Scientist: The target is the ligand binding domain of an AsnC/Lrp transcription regulator from Burkholderiaceae: MGHGISAIVRIRTTHAQIKQCLSAFDAMPEIVEAHRITGEDCFMVRMVVAEMTQLEMAIDALARFGPVTTSVVLASYPPKTIRGSQP

The starting nanobody is: QVQLQESGGGLVQPGGSLRLSCAASGSTSNIDRMGWYRQAPGKQREQVATIYSYGGTKYADSVKGRFTISRDNAKNTVYLQMNSLKPEDTAVYYCNARWEESPNHYRFSWGQGTQVTVSS

The predicted pose of the binder on its target:
């Protein structure tokens, strides 16, 4: 079986809760990266979990900060090569 | 990319002490915070102690007065001094770092974990 389910999760929260939301991300090993974004949502995070029940639990944990929109990744395509490579 | 390596776990009797170390390597100048989390079997991973790049610290209530987090900037290493250990402190301890790949782009690094066992 494959390793993990990837999801892109957008979170709309209040400015007063931004710091608390980041602190919640710090504690969640399923969250591998986060962006502070403009528009209606405040964060876009990428999650990786082993099972869908873990994704459900992670989303529920973030719902206390406001509306959450989840997109489960069906496929990922290779990113373009950037100038230079990582050491 | 920030890689973390923990050390210092082991078996200790109640009332004993251990010091955990977490060495960071890679792009360490962009680290916002480092800290320790722990996970006992059947429990959720919980925050233990955090140290911020500006020097502030934060502790879980269950460890205040017993545990101390500190940092050696020259070695990019964070330490957790654990005194007066109790069986309830038994867990896998994970080092964690939040760092910015670029402004407003947060990345998270975890160590592999080190076992701490407190038993008579």
């Amino acid at each position: 079986m494959g390793h993990g389910i990837s999801a892109i999760v957008r979170i709309r929260t209040t400015h007063a809760q931004i710091k608390q939301c980041l602190s919640a991300f710090d504690a969640m090993p399923e969250i591998v990266e986060a962006h502070r974004i403009t528009g209606e949502d405040c964060f876009m995070v990428r999650m990786v979990v082993a099972e869908m029940t873990q994704l459900e639990m992670a989303i529920d944990a973030l719902a206390r900060f406001g509306p959450v929109t989840t997109s489960v990744v069906l496929a990922s395509y290779p990113p373009k090569t950037i100038r230079g490579s990582q050491p | 990319q920030v890689q973390l390596q923990e050390s210092g776990g082991g078996l200790v009797q109640p009332g004993g002490s251990l010091r955990l170390s977490c060495a960071a390597s890679g792009s360490t100048s962009n680290i916002d915070r480092m800290g320790w989390y722990r996970q006992a079997p059947g429990k959720q991973r919980e925050q233990v102690a955090t140290i911020y790049s500006y020097g502030g610290t934060k502790y879980a209530d269950s460890v205040k007065g017993r545990f101390t987090i500190s940092r050696d900037n020259a070695k990019n290493t964070v330490y957790l001094q654990m005194n007066s250990l109790k069986p309830e402190d038994t867990a896998v301890y994970y080092c964690n770092a939040r760092w910015e790949e670029s402004p407003n782009h947060y990345r998270f690094s975890w160590g592999q974990g080190t076992q701490v066992t407190v038993s008579s």

How does it sit?

Colleague: All structures and binding changes here are computed, not measured, and numbering is sequential along each chain. The binder's CDR3 lies along a target strand, pairing backbones with Ala34 and Arg36. Binder Arg33 and Arg98 form salt bridges with target Asp26 on the neighbouring helix, while framework residues rest on target Ala27 and Pro29.

Scientist: True or false: p.Arg33Ala in CDR1 strengthens binding.

Colleague: True, predicted binding improves, and this becomes the parent. The salt bridge to target Asp26 goes, but binder Tyr37 now packs there. With binder Arg98 already pairing with that aspartate, a second arginine may only crowd it.

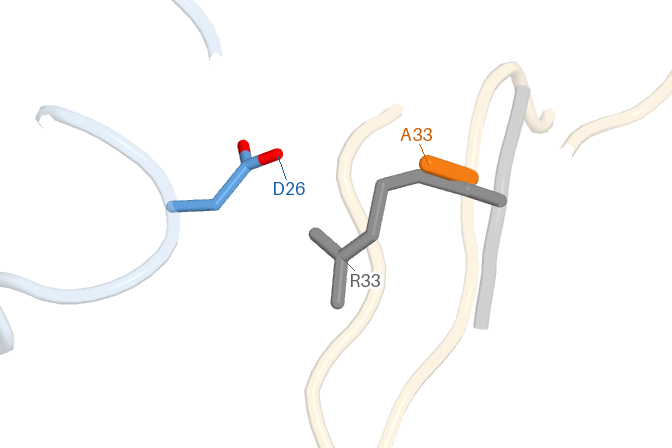
The p.Arg33Ala swap near target Asp26, with the old side chain gray, the new one orange and target residues blue. Here and below, any dashes link polar atoms that lie close in one sampled model; only those that persist from model to model count as bonds in the text.

Scientist: Would p.Tyr106Leu in CDR3 compromise the hold?

Colleague: Yes, the modelled hold weakens. Leucine keeps the backbone hydrogen bond with target Ala34 but loses target Leu22, probably for lack of reach. Binder His105 also loses its hydrogen bond to target His35.

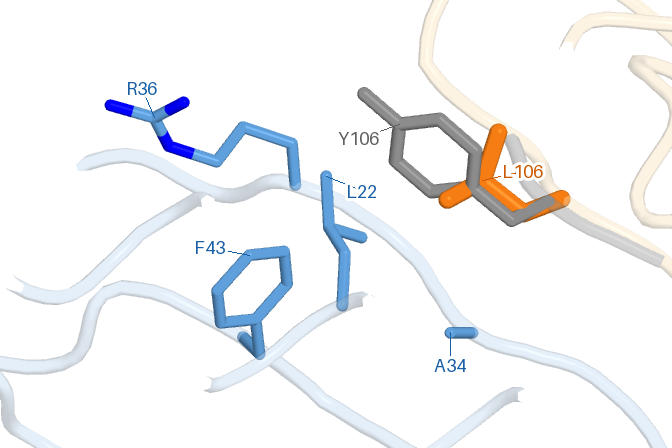
The p.Tyr106Leu swap beside target Leu22, Ala34, Arg36 and Phe43.

Scientist: Does p.His105Tyr cost us anything?

Colleague: No, predicted binding is about level, so the parent stays. Tyrosine keeps the hydrogen bond to target Glu33 and packs there, but only packs against target His35, where histidine also hydrogen-bonds. Binder Asn96 gains a bond to the target's Asp26 backbone, while binder Arg107 loses its packing on Glu33. These changes seem to cancel.

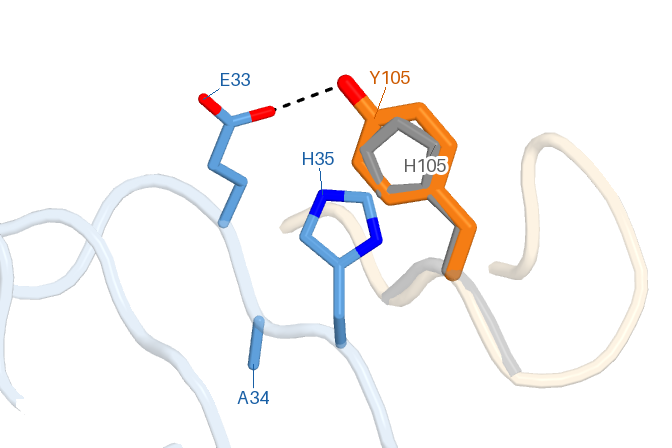
The p.His105Tyr swap beside target Glu33, Ala34 and His35.

Scientist: True or false: p.Arg98Thr+p.Asn104Ser+p.Tyr106Gly+p.Phe108Met improves binding.

Colleague: False; the prediction is far worse, with no reliable placement. This CDR3 variant removes the salt bridge to target Asp26 and the rings against target Leu22 and Phe25. That is plausibly too much, though no single swap can be blamed.

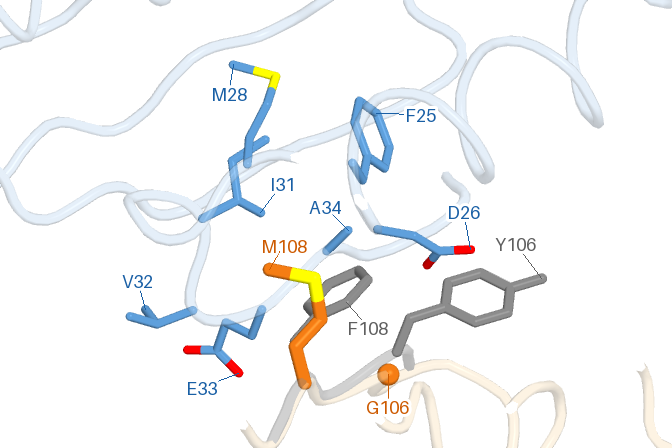
The p.Phe108Met and p.Tyr106Gly swaps, overlaid on the parent's pose, near target Phe25, Asp26, Ile31 and Ala34.

Scientist: Would p.Asn30Gly in CDR1 loosen the grip?

Colleague: Yes, it is predicted to. Neither residue touches the target consistently, so the contacts don't explain it. Glycine might make the loop floppier.

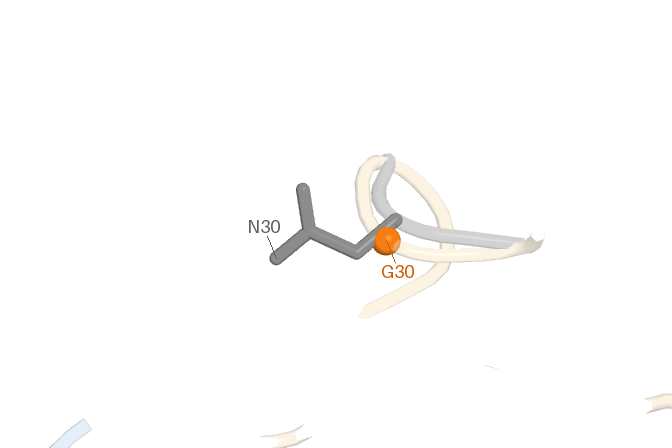
The p.Asn30Gly swap, with no target residue close enough to draw.

Scientist: Is there a price for p.Tyr52Arg+p.Asn96Leu+p.Arg107Lys+p.Phe108Val?

Colleague: A large predicted one, and the binder's position becomes uncertain. In the parent, Tyr52 in CDR2 and Asn96 in CDR3 only graze the target, and Arg107 rests on target Glu33. Binder Phe108 covers target Phe25, Asp26, Ile31 and Glu33, so the small valine is a suspect, though not isolated.

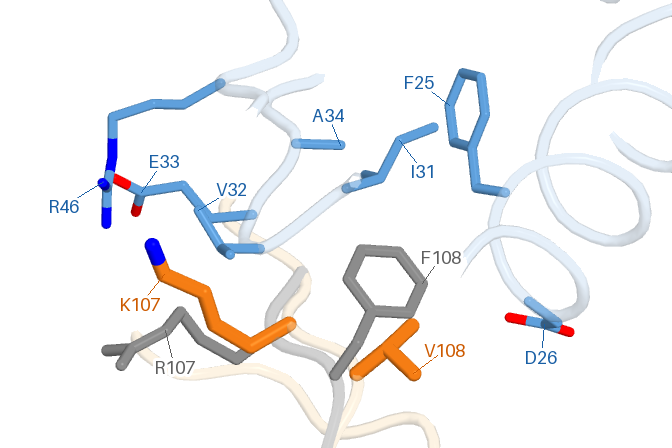
The p.Phe108Val and p.Arg107Lys swaps, overlaid on the parent's pose, near target Phe25, Ile31, Glu33 and Arg46.

Scientist: True or false: p.Tyr52Asp+p.Asn96Thr+p.Arg107Tyr+p.Phe108Leu binds better.

Colleague: False; it is computed to bind far worse, again without a dependable pose. Leucine is hydrophobic but may not replace a flat ring against target Phe25 and Ile31. The positive charge beside target Glu33 also goes, so the cause is unresolved.

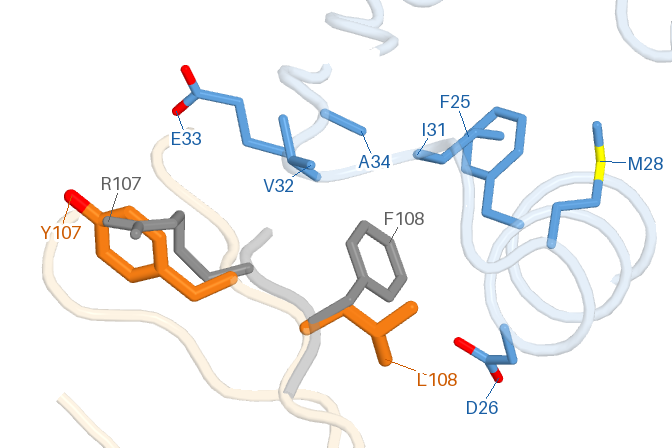
The p.Phe108Leu and p.Arg107Tyr swaps, overlaid on the parent's pose, near target Phe25, Ile31 and Glu33.

Scientist: Would p.Asp32Glu+p.Asn104Gly+p.His105Tyr+p.Phe108Trp compromise the hold?

Colleague: Unlikely; the modelled hold tightens, and this is the new parent. Binder Trp108 keeps phenylalanine's contacts, adds target Ala34 and hydrogen-bonds to target Asp26. Binder Gly104 gives up packing on target Arg36 but keeps the backbone bond, and Glu32 in CDR1 has no stable contact. Binder Tyr105 comes with the same contact changes as when it was neutral alone. Tryptophan is an attractive explanation, but the credit belongs to the set.

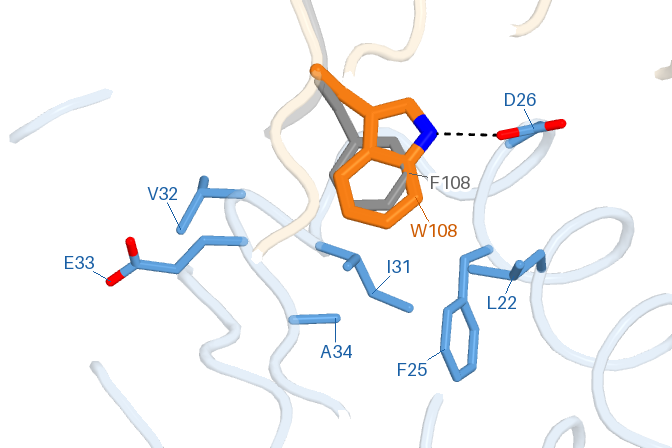
The p.Phe108Trp swap among target Phe25, Asp26, Ile31, Glu33 and Ala34.

Scientist: Does p.Trp108Tyr cost us anything?

Colleague: Yes, predicted binding falls sharply, and no trustworthy pose remains. Since phenylalanine is accommodated in earlier designs, smaller size alone seems insufficient to explain it. Tyrosine's hydroxyl may sit badly near target Phe25 and Ile31.

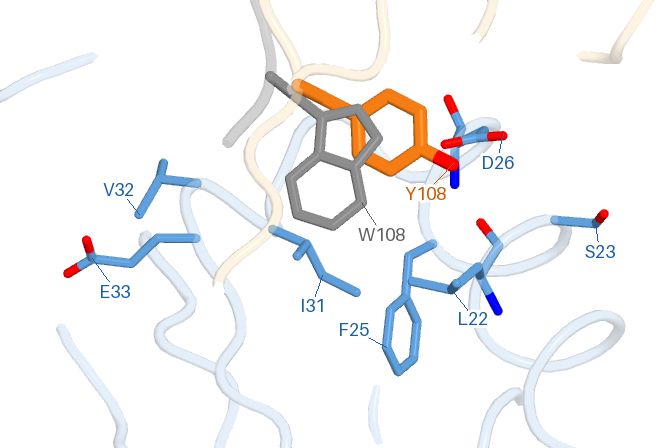
The p.Trp108Tyr swap, overlaid on the parent's pose, near target Phe25, Asp26 and Ile31.

Scientist: True or false: p.Tyr106Asn strengthens binding.

Colleague: False; modelled binding is much weaker. The backbone bond to target Ala34 survives, but packing on target Leu22, Ala34 and Arg36 disappears. Together with the leucine result, this suggests that backbone pairing needs a broad side chain to support it.

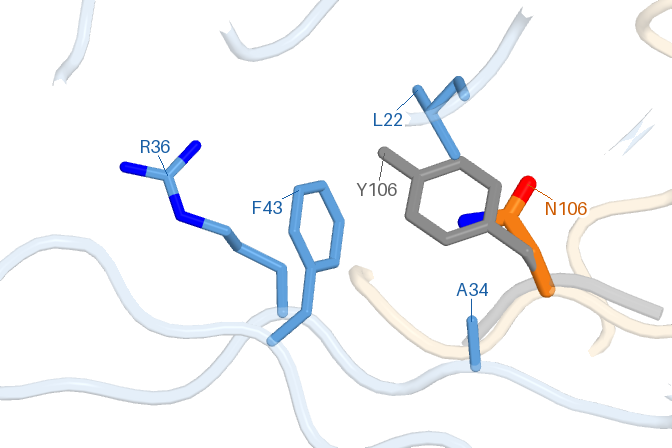
The p.Tyr106Asn swap beside target Leu22, Ala34, Arg36 and Phe43.

Scientist: Would p.Ala33Tyr+p.Gly104Thr+p.Tyr106Arg+p.Trp108Tyr weaken the hold?

Colleague: Yes, severely in the prediction, which cannot place the binder with confidence. Tyrosine at 108 is already damaging alone. The variant also restores bulk near target Asp26 and replaces the ring beside target Arg36 with a like charge, but those effects can't be separated.

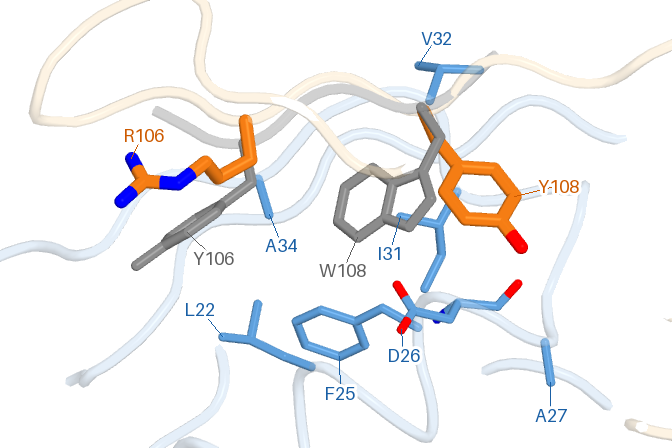
The p.Trp108Tyr and p.Tyr106Arg swaps, overlaid on the parent's pose, near target Leu22, Phe25, Asp26 and Ala34.

Scientist: Do we lose anything with p.Trp108Asp?

Colleague: Yes, a great deal of predicted binding, and the pose is unresolved. A small acid replaces the ring covering target Phe25 and Ile31, and target Asp26 and Glu33 would probably repel it.

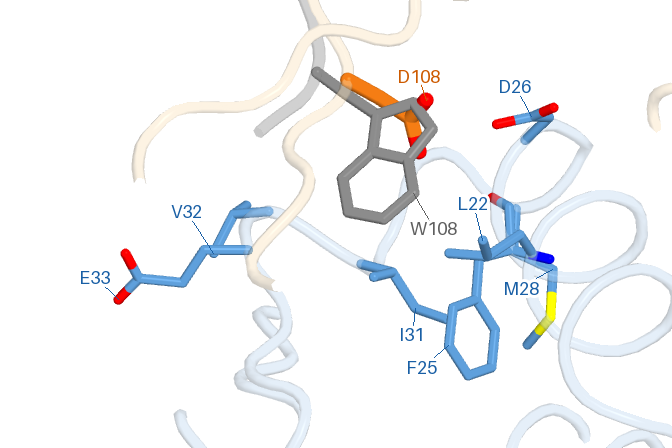
The p.Trp108Asp swap, overlaid on the parent's pose, near target Phe25, Asp26, Ile31 and Glu33.

Scientist: True or false: p.Trp108Leu improves binding.

Colleague: False; the computed result is far worse, with no reliable pose. Leucine offers less surface and cannot hydrogen-bond to target Asp26. Phenylalanine lacks that bond too, so the missing flat ring is the likelier problem.

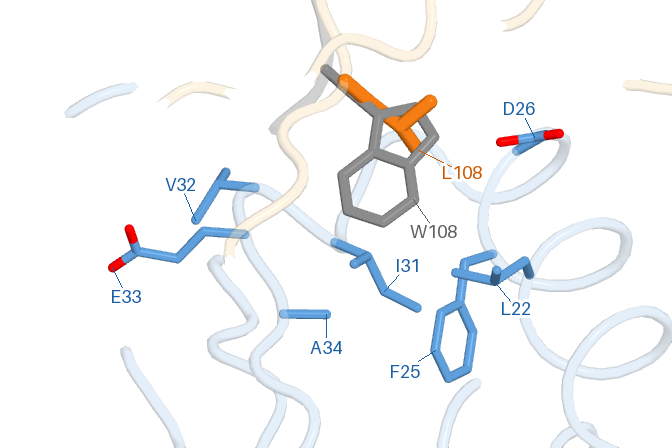
The p.Trp108Leu swap, overlaid on the parent's pose, near target Phe25, Asp26, Ile31 and Ala34.

Scientist: Would p.Arg98His+p.Gly104Val+p.Tyr105Phe+p.Tyr106Val compromise the hold?

Colleague: Yes, the predicted loss is large and the placement uncertain. The swaps remove the arginine paired with target Asp26, the hydroxyl available to target Glu33 and the ring on target Leu22. Any of these could contribute, as could a branched residue replacing glycine.

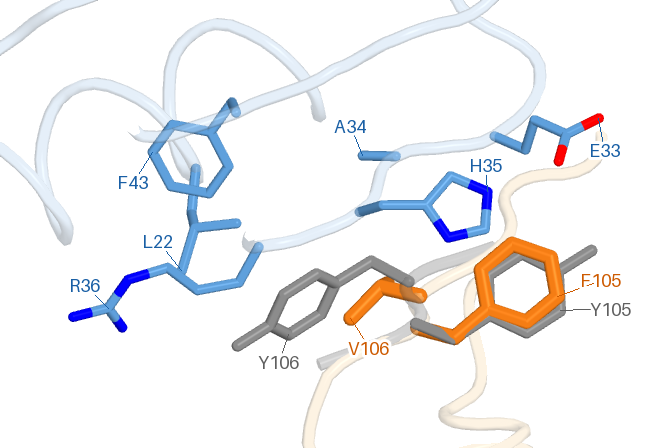
The p.Tyr106Val and p.Tyr105Phe swaps near target Leu22, Glu33, Ala34 and His35.

Scientist: Does p.Arg98Tyr cost us binding?

Colleague: Yes, heavily in the model, leaving no convincing pose. Arginine packs against target Leu22 and forms the remaining salt bridge with target Asp26. Tyrosine offers bulk without charge, so that long, positive side chain appears to matter much more than the one at binder position 33.

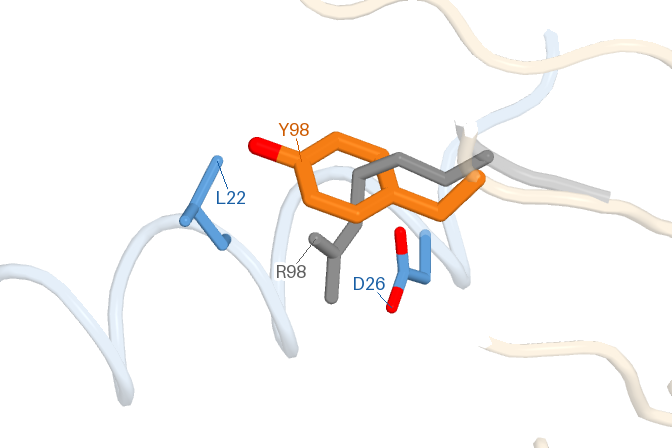
The p.Arg98Tyr swap, overlaid on the parent's pose, near target Leu22 and Asp26.

Scientist: True or false: p.Arg107Asn strengthens binding.

Colleague: False; predicted binding weakens. Both side chains merely brush target Val32 and Glu33, so the contacts offer little explanation. Arginine may supply a longer-range attraction to the glutamate.

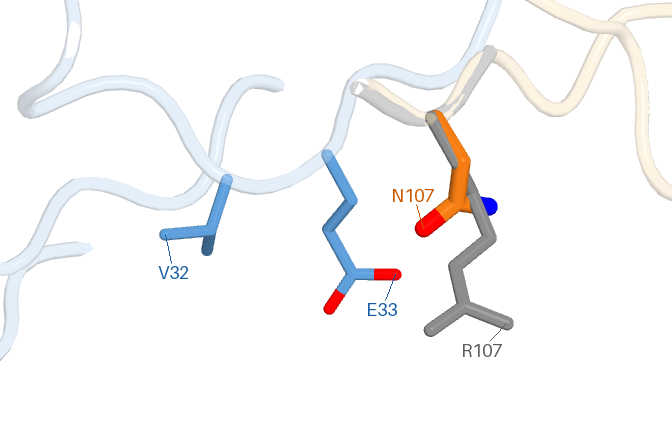
The p.Arg107Asn swap beside target Val32 and Glu33.

Scientist: Would p.Tyr52Asp+p.Arg98Gln+p.Gly104Thr+p.Tyr105Leu loosen the hold?

Colleague: Yes, it is expected to be far weaker, and the pose is uncertain. Glutamine cannot form the salt bridge with target Asp26, and leucine cannot hydrogen-bond to target Glu33. Either could matter, but neither is separated from the swaps near target Ser23 and Arg36.

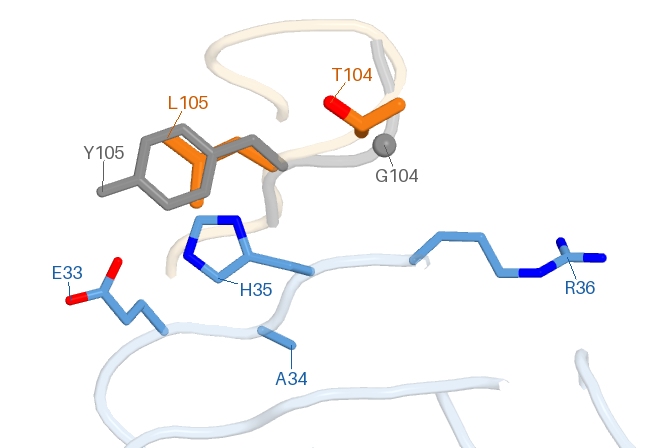
The p.Tyr105Leu and p.Gly104Thr swaps near target Glu33, His35 and Arg36.

Scientist: Which design comes out best overall?

Colleague: The one carrying p.Asp32Glu+p.Arg33Ala+p.Asn104Gly+p.His105Tyr+p.Phe108Trp. It is predicted to bind far better than the start, with a confidently modelled interface: QVQLQESGGGLVQPGGSLRLSCAASGSTSNIEAMGWYRQAPGKQREQVATIYSYGGTKYADSVKGRFTISRDNAKNTVYLQMNSLKPEDTAVYYCNARWEESPGYYRWSWGQGTQVTVSS

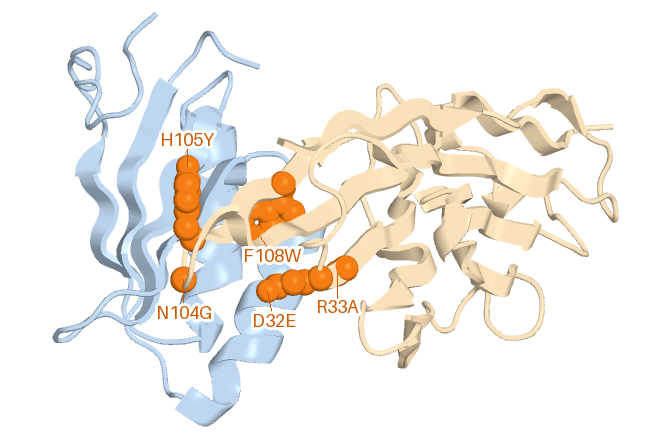
The final complex, with the target pale blue, the binder pale orange and side chains that differ from the start as orange spheres.

Scientist: So what does this target want from a binder?

Colleague: The predictions favor a CDR3 that pairs its backbone with target Ala34 and Arg36 and anchors three side chains. Binder position 108 suits tryptophan, or phenylalanine in earlier designs, over target Phe25 and Ile31. Position 106 suits tyrosine reaching target Leu22, and position 98 suits arginine pairing with target Asp26.

Around those, binder position 105 accepts histidine or tyrosine, each hydrogen-bonding to target Glu33, and position 33 does better with alanine than with a second arginine. In the best design, binder Asn96 bonds to the target's Asp26 backbone, and framework Tyr37, Gln44, Arg45 and Trp110 rest on target Asp26, Ala27, Pro29 and Met57.

The predictions argue against tyrosine, leucine or aspartate at binder position 108, smaller side chains at 106, and giving up Arg98. They also favor keeping binder Asn30 and Arg107, although these make little or no direct contact.